Student: The target is ribosomal protein L19 from Spiralia, possibly just one domain of it: MSTLRLQKRLASKVLKCGKNKIWLDPNETNEIANANSRQNIRKLVKDGLIIRKPVKVPSRARVRKNAEARRKGRHMGHGKRKGS

The starting binder is an antibody Fv, numbered sequentially along each chain: VH: QVQLQQSGAEVMKPGASVKISCKGTGYDFSSAKLEWVKQRPGHGLERIGEIHLYFGITNYNEKFRGKATFTADKSSKTAYMQLSSLTSEDSAVYYCARLASPTIPDSYWGQGTSVTVSS VL: DVLMTQTPLSLPVSLGDQASISCRSSQSLVDSDGYNYLEWYLQKPGQSPKLLIYKASNRYSGVPDRFSGSGSGTDFTLKISRVEAEDLGVYYCFQSLEDPNTFGGGTKLEIK

Modelled complex:
Amino acid sequence: MSTLRLQKRLASKVLKCGKNKIWLDPNETNEIANANSRQNIRKLVKDGLIIRKPVKVPSRARVRKNAEARRKGRHMGHGKRKGS
Amino acid sequence: QVQLQQSGAEVMKPGASVKISCKGTGYDFSSAKLEWVKQRPGHGLERIGEIHLYFGITNYNEKFRGKATFTADKSSKTAYMQLSSLTSEDSAVYYCARLASPTIPDSYWGQGTSVTVSS
Amino acid sequence: DVLMTQTPLSLPVSLGDQASISCRSSQSLVDSDGYNYLEWYLQKPGQSPKLLIYKASNRYSGVPDRFSGSGSGTDFTLKISRVEAEDLGVYYCFQSLEDPNTFGGGTKLEIK
Repeated sequence: MSTLRLQKRLASKVLKCGKNKIWLDPNETNEIANANSRQNIRKLVKDGLIIRKPVKVPSRARVRKNAEARRKGRHMGHGKRKGS
Repeated sequence: QVQLQQSGAEVMKPGASVKISCKGTGYDFSSAKLEWVKQRPGHGLERIGEIHLYFGITNYNEKFRGKATFTADKSSKTAYMQLSSLTSEDSAVYYCARLASPTIPDSYWGQGTSVTVSS
Repeated sequence: DVLMTQTPLSLPVSLGDQASISCRSSQSLVDSDGYNYLEWYLQKPGQSPKLLIYKASNRYSGVPDRFSGSGSGTDFTLKISRVEAEDLGVYYCFQSLEDPNTFGGGTKLEIK
């Protein structure tokens, strides 16, 4: 249930996104629960057990605003690659 | 048991495109990743890449970038791989699969789809 | 890419013999968790590959105990203590550590 608070917090740090953007595979709760380090989390991300949820397609107004205001928030993060 | 059912054999001309399907039953297809593997006679097995079936997120072996394209349809529990600009090098058996790792110690394979590119 | 070298390419045996297949990786497959990211698959004639061994030495469910995996780091071995007819086919090692994940070239186990 919410016993995966540590894992979601670690995943948030590894994937550089908010906790609400973190998906934990509901069929692999026991394996996810065993992860207690950022390195453990990176392996779960590689295997597709933990995913940064894709953004919903934005409205046309937001798309236009994003194209014009794109000057920070550059992501150079790691852990995006999945081995699954 | 989990089953992955692939589409039938294809005979194609050079330069064409082919689309191979892989339909899963017996497990939660929509919450898992699916991988694609190429087997040419004398060349063994090569992992092409993967797709996460629920989110549609893809990762490709760089060797296959531009050659292979993965898609999935969650409602039909079917994944697809398209191979473009076919050459004789693409003649192979293609598998959809889930490969094992220390974190996921389990594996399932489709029956394979033979693609023959006639020169 | 991690190169996986299997030897021999072909291994003729008589039924009941012991068989030994070697797999060598171009870099260590041990991660910081202490696990070896090395799997073994068997492809029987006319079939898809099936998992035999994970973590270099752990038998997958339903795999007979005549199969054993050993080794660590860069050198791995699959042994079959007494070959049966159902063991014939092509054996592949697979590394699950580094992208792209790669297979060995295969070892065909066949009757003399």

How does it sit on the target?

Tutor: It has no reliably predicted placement. All the structures and binding effects we discuss are computed, and none is measured. Each mutant is built on the best design so far, the incumbent, and compared with it.

Student: What does heavy phenylalanine 55 to tryptophan do, in CDR-H2?

Tutor: Predicted binding is improved, and this becomes the incumbent. A defined pose appears, with Trp55 against target Trp23, Ile51, Lys53 and Pro54. The larger ring probably covers more of this mostly nonpolar patch.

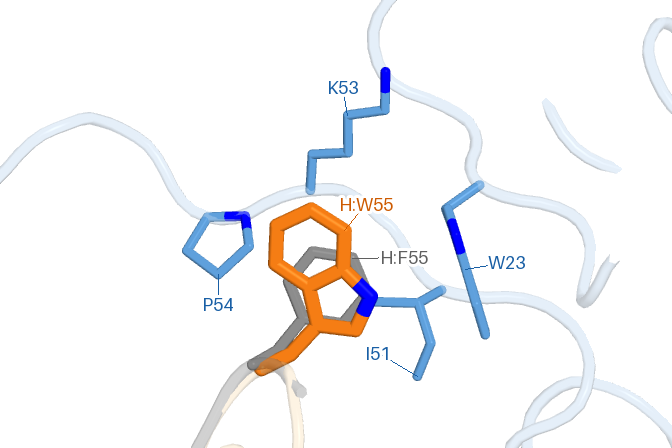
Heavy phenylalanine 55 to tryptophan beside target Trp23, Ile51, Lys53 and Pro54, with the old side chain gray, the new orange and the target blue. Here and below, any dashes link polar atoms that lie close in one sampled model; the text goes by what most predictions agree on, which may be fewer bonds.

Student: And heavy tryptophan 55 to tyrosine with isoleucine 57 to glutamate?

Tutor: Computed binding goes down. The pose becomes uncertain. Ile57 lies against target Ile51 and Pro54 in the incumbent, so either a charge there or the smaller ring at 55 could spoil the patch.

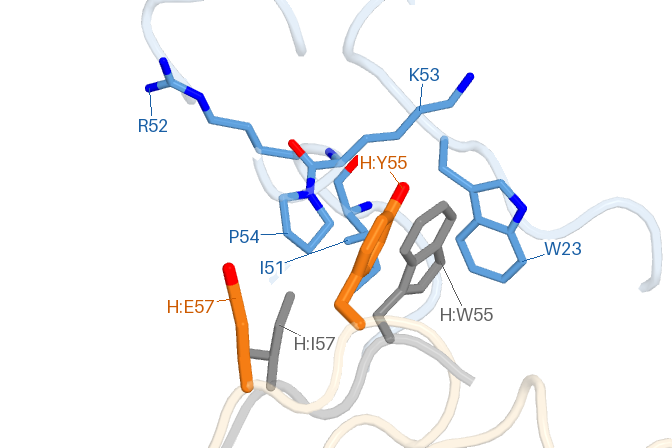
Heavy tryptophan 55 to tyrosine and isoleucine 57 to glutamate, overlaid on the earlier pose near target Trp23, Ile51 and Pro54.

Student: What about heavy arginine 98 to aspartate, in CDR-H3?

Tutor: It is predicted to bind worse. Arg98 hydrogen-bonds to the backbone of target Asp47, and the mutant has no dependable pose. Aspartate is shorter and may be repelled by Asp47.

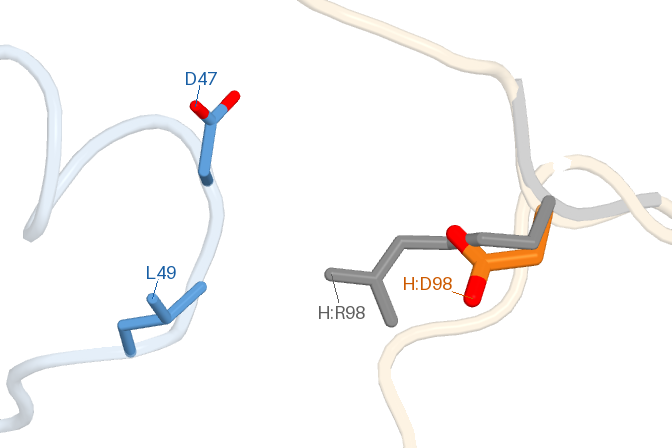
Heavy arginine 98 to aspartate, overlaid on the earlier pose near target Asp47 and Leu49.

Student: Suppose we combine heavy aspartate 28 to glycine and light tyrosine 37 to glycine.

Tutor: Predicted binding is about unchanged, so the incumbent stays. Position 28 grazes target Asn27 either way. Tyr37's packing and hydrogen bond with target Lys43 vanish, as does a bond from heavy Lys33. Perhaps in compensation, light Ser32 and Asp33 reach target Gln39 and Asn40.

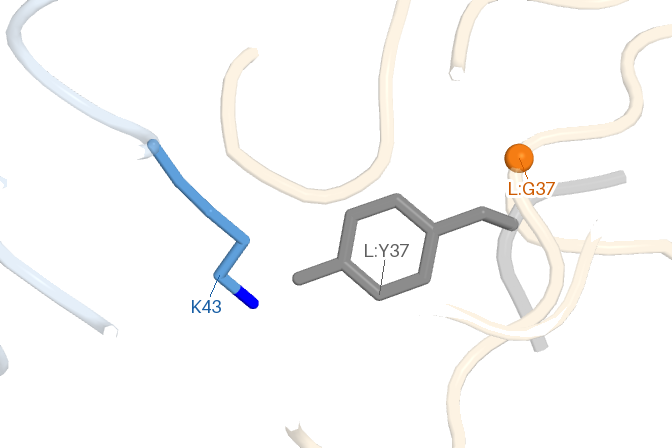
Light tyrosine 37 to glycine beside target Lys43.

Student: Does heavy phenylalanine 29 to tyrosine, in CDR-H1, matter?

Tutor: Computed binding holds about level, and the mutation is not kept. Neither ring touches the target consistently.

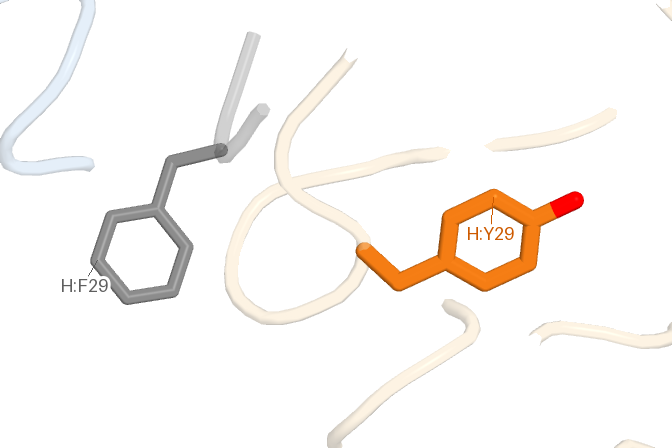
Heavy phenylalanine 29 to tyrosine, with the old binder overlaid on the new pose and no target residue nearby.

Student: And heavy phenylalanine 29 to methionine with lysine 33 to asparagine?

Tutor: The modelled interaction gets weaker. No clear pose remains. Lys33 rests on target Asp47 and hydrogen-bonds to the backbone of Lys46 and Asp47. Asparagine may be too short for that, though Met29 could also disturb the loop.

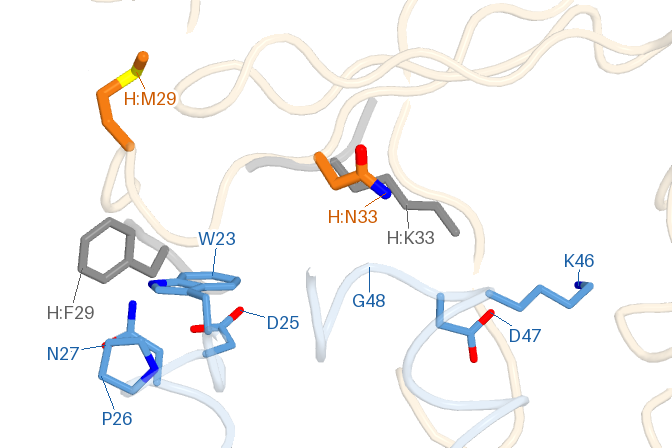
Heavy lysine 33 to asparagine and phenylalanine 29 to methionine, with target Trp23, Asn27, Lys46 and Asp47.

Student: What about heavy phenylalanine 29 to threonine alone?

Tutor: Predicted binding is essentially unchanged, and Phe29 stays. Threonine makes no lasting contact either. This tolerance suggests that losing Lys33 is the likelier problem in the previous mutant.

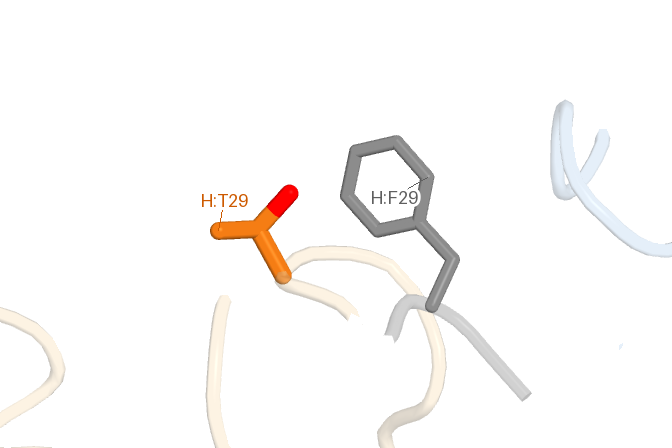
Heavy phenylalanine 29 to threonine, with the old binder overlaid on the new pose and no target residue nearby.

Student: How do heavy aspartate 28 to threonine and tyrosine 54 to leucine fare?

Tutor: Computed binding goes up, and both carry forward. Thr28 settles against target Asn27, which aspartate only brushes, and Leu54 meets target Trp23, where tyrosine has no stable contact. Heavy His52 gains a hydrogen bond to the backbone of target Gly48, while heavy Lys33 loses its bond to Asp47. Closer packing from either mutation could explain the gain.

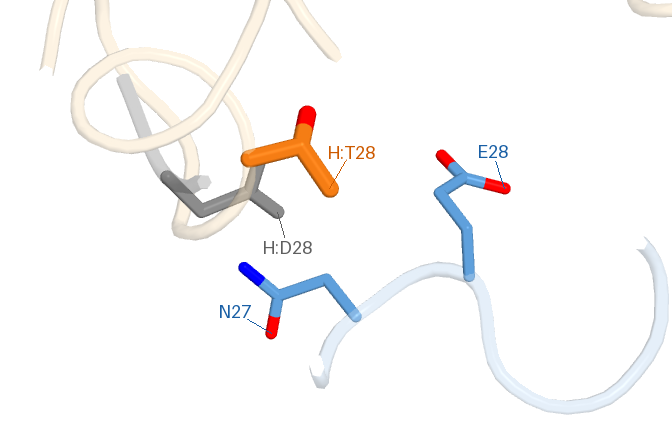
Heavy aspartate 28 to threonine beside target Asn27 and Glu28.

Student: What of heavy leucine 54 to tyrosine, tryptophan 55 to phenylalanine and proline 105 to aspartate?

Tutor: Predicted binding is sharply reduced. The placement becomes unreliable, plausibly because two residues covering target Trp23 change at once. Pro105 has no regular contact, but replacing it might reshape CDR-H3.

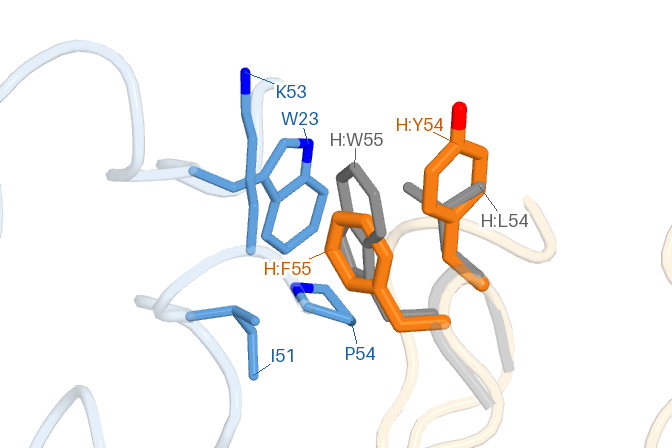
Heavy tryptophan 55 to phenylalanine and leucine 54 to tyrosine, overlaid on the earlier pose near target Trp23, Ile51 and Pro54.

Student: And heavy tryptophan 55 to phenylalanine by itself?

Tutor: That mutant is predicted to bind worse. Phenylalanine touches the same target residues, Trp23, Ile51, Lys53 and Pro54, so tryptophan's advantage presumably lies in covering them more fully.

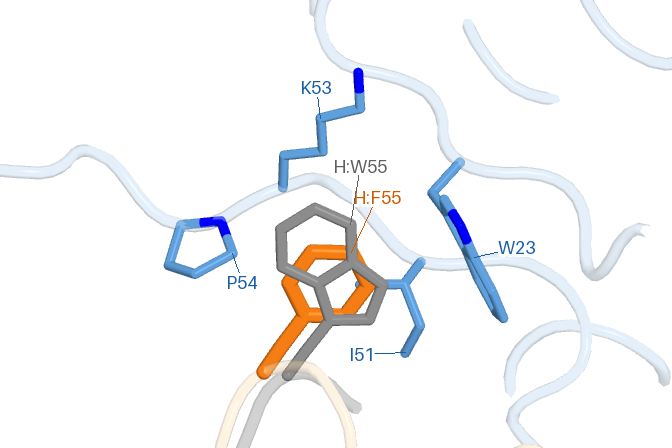
Heavy tryptophan 55 to phenylalanine beside target Trp23, Ile51, Lys53 and Pro54.

Student: What happens with heavy proline 102 to methionine, in CDR-H3?

Tutor: The modelled interaction gets stronger, giving a new incumbent. Proline makes no persistent contact, whereas Met102 lies along target Lys43 and Lys46, and its backbone hydrogen-bonds to Asp47. Heavy Thr103 also gains packing on Lys43 and a backbone bond to Asp47, although heavy Ile104 and light Asn101 lose contacts. Methionine probably helps by offering both a flexible nonpolar chain and the backbone NH that proline lacks.

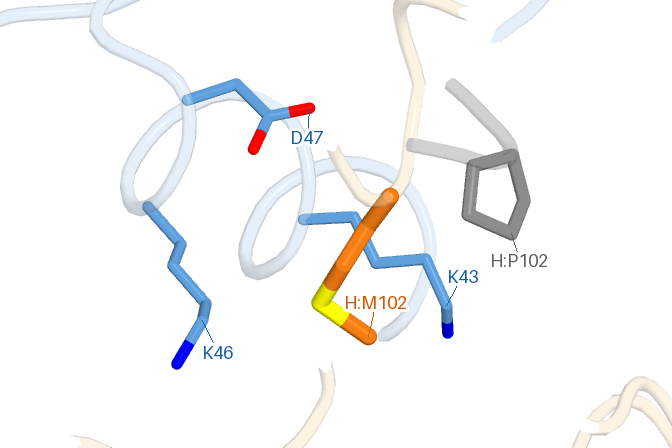
Heavy proline 102 to methionine beside target Lys43, Lys46 and Asp47.

Student: And heavy histidine 52 to tyrosine, in CDR-H2?

Tutor: Computed binding goes down steeply. His52 fits against target Trp23, Gly48 and Ile51 and hydrogen-bonds to the Gly48 backbone. Tyrosine loses that bond and the Trp23 contact, while heavy Lys33 and Ile57 lose packing too. It seems too long for this spot.

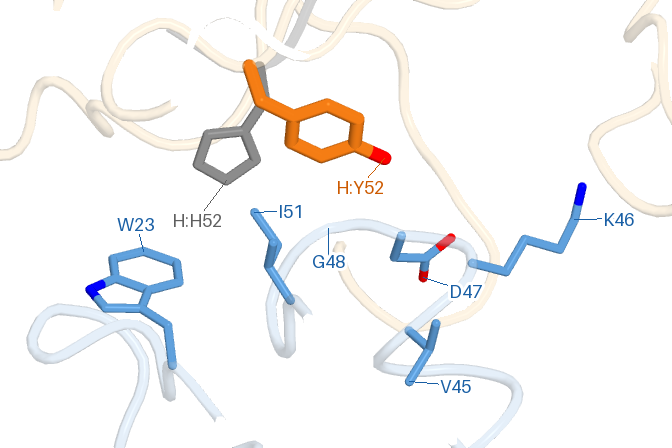
Heavy histidine 52 to tyrosine among target Trp23, Asp47, Gly48 and Ile51.

Student: What does light asparagine 101 to aspartate do, in CDR-L3?

Tutor: Predicted binding is about unchanged, so the incumbent stands. A glancing contact with target Lys46 becomes a salt bridge, and the backbone of light Ser96 bonds to that lysine too. Contacts lost at target Asp47 and Gln39 may offset this.

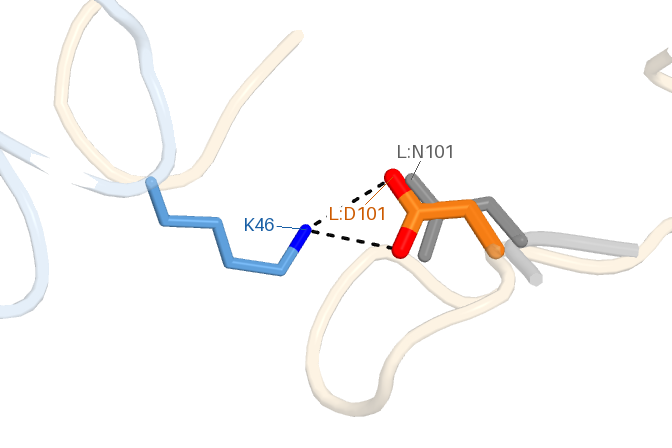
Light asparagine 101 to aspartate beside target Lys46.

Student: Suppose that mutation comes with heavy serine 31 to threonine and proline 105 to serine.

Tutor: Computed binding hardly moves, and none is kept. The salt bridge to target Lys46 forms again, but Thr31 loses serine's packing on target Trp23 and hydrogen bond to Asn27. Position 105 still has no steady partner. Gains and losses may cancel.

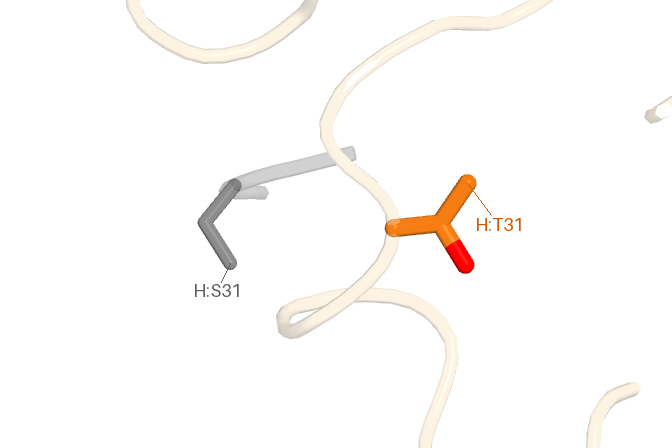
Heavy serine 31 to threonine, with the old binder overlaid on the new pose and no target residue nearby.

Student: And heavy serine 31 to threonine and alanine 32 to tryptophan, with light asparagine 101 to aspartate?

Tutor: This mutant is predicted to bind better and becomes the incumbent. Here Thr31 keeps serine's contacts with target Trp23 and Asn27 and adds a hydrogen bond to Asp25. Light Asp101 pairs with target Lys46, and heavy Thr103 and Ile104 gain packing on target Glu31 and Asp47. Trp32, like alanine, makes no sustained contact. It might brace the loops, but no mutant tests it alone.

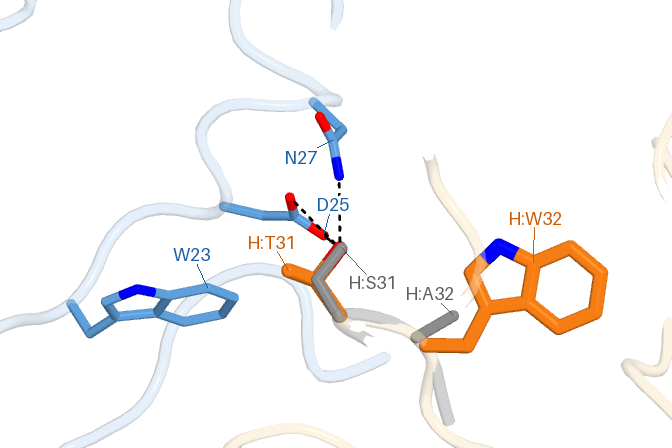
Heavy serine 31 to threonine and alanine 32 to tryptophan, with target Trp23, Asp25 and Asn27.

Student: How about heavy isoleucine 57 to asparagine and isoleucine 104 to asparagine, with light aspartate 33 to glutamine?

Tutor: Predicted binding is reduced. Asn57 trades packing on target Ile51 for a hydrogen bond to the Arg52 backbone. Asn104 only skims target Asp47, where isoleucine covers Asp47 and Leu49. Light Gln33 makes a hydrogen bond to target Lys43 instead of a salt bridge, and CDR-H1 loses contacts too. Any of these could contribute.

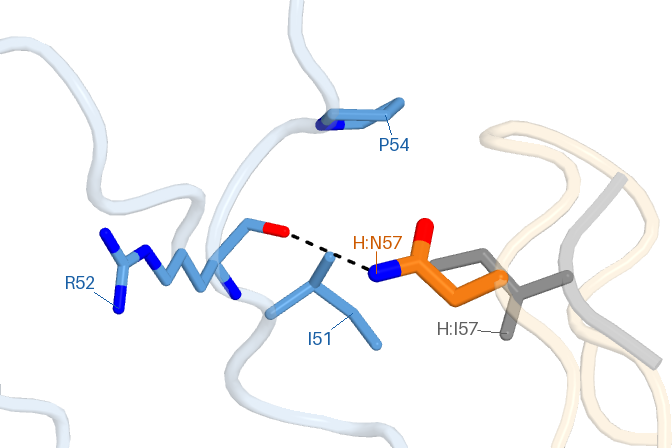
Heavy isoleucine 57 to asparagine beside target Ile51, Arg52 and Pro54.

Student: What about heavy threonine 28 to isoleucine and threonine 103 to phenylalanine, with light aspartate 31 to lysine?

Tutor: The modelled interaction gets weaker. Ile28 still touches target Asn27. Phe103 lies against target Ala35, Asn40, Lys43 and Leu44, but the hydrogen bonds from heavy 102 and 103 to Asp47 disappear. Light Lys31 merely rests on target Gln39, losing aspartate's hydrogen bond there and its salt bridge with Lys43. The lost polar contacts probably outweigh the new packing.

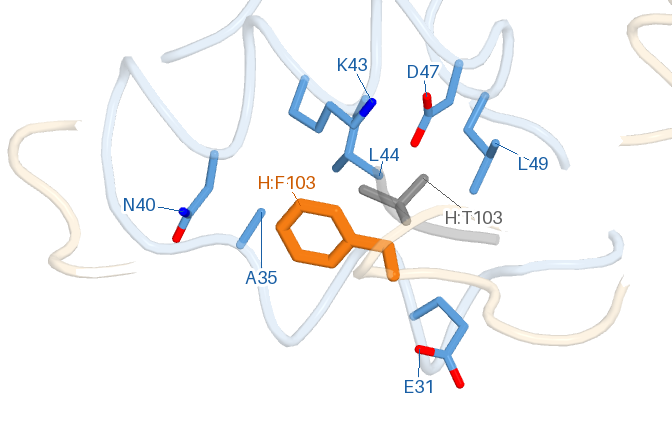
Heavy threonine 103 to phenylalanine among target Ala35, Asn40, Lys43, Leu44 and Asp47.

Student: And light tyrosine 35 to aspartate, in CDR-L1?

Tutor: It is predicted to bind far worse. Tyr35 has no consistent target contact, while Asp35 forms a salt bridge with target Lys16 in a different pose. The local contacts don't explain the drop, though the shifted pose may.

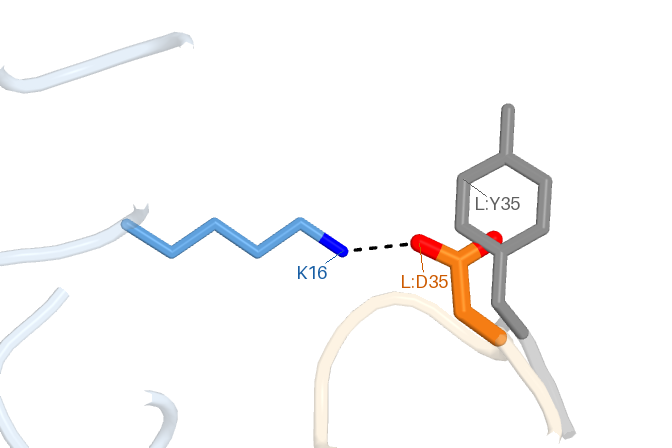
Light tyrosine 35 to aspartate near target Lys16, with the old binder overlaid on the new pose.

Student: Which design comes out best overall?

Tutor: The one carrying heavy Thr28, Thr31, Trp32, Leu54, Trp55 and Met102, plus light Asp101. It has a confidently modelled interface and is predicted to bind far better than the start. Its sequence is: VH: QVQLQQSGAEVMKPGASVKISCKGTGYTFSTWKLEWVKQRPGHGLERIGEIHLLWGITNYNEKFRGKATFTADKSSKTAYMQLSSLTSEDSAVYYCARLASMTIPDSYWGQGTSVTVSS VL: DVLMTQTPLSLPVSLGDQASISCRSSQSLVDSDGYNYLEWYLQKPGQSPKLLIYKASNRYSGVPDRFSGSGSGTDFTLKISRVEAEDLGVYYCFQSLEDPDTFGGGTKLEIK

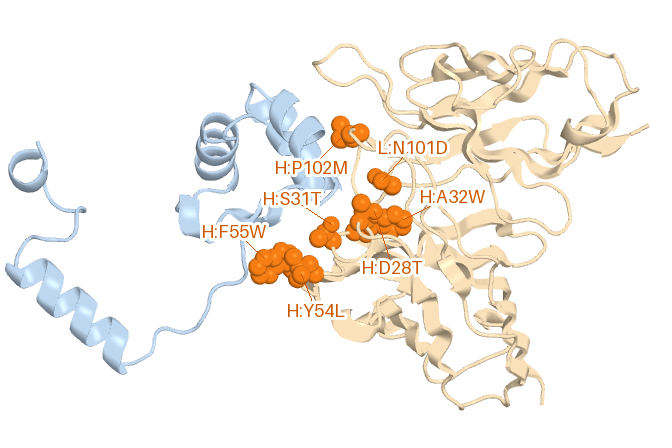
The final complex, with the target pale blue, the binder pale orange and side chains that differ from the start as orange spheres.

Student: So what does this target want from a binder?

Tutor: The predictions favor nonpolar cover over target Trp23, Ile51 and Pro54, from tryptophan at heavy 55 flanked by Leu54 and Ile57. They favor histidine at heavy 52, bonding to the target's Gly48 backbone, and small polar residues such as threonine at heavy 28 and 31, by target Asn27.

Around target Asp47 they favor hydrogen-bond donors, namely heavy Lys33, Ser101, Thr103 and the Met102 backbone, with the Met102 and Ile104 side chains packing alongside. Light aspartates meet the target's lysines, 31 and 33 at Lys43 and 99 and 101 at Lys46, although adding Asp101 alone leaves predicted binding about unchanged.

They disfavor a smaller ring at heavy 55, tyrosine at heavy 52, proline at heavy 102, and aspartate at heavy 98 or light 35. With less certainty, since those mutations come in groups, they also argue against shortening heavy Lys33, making heavy 57 or 104 polar, enlarging heavy 103 or removing the acids that face target Lys43.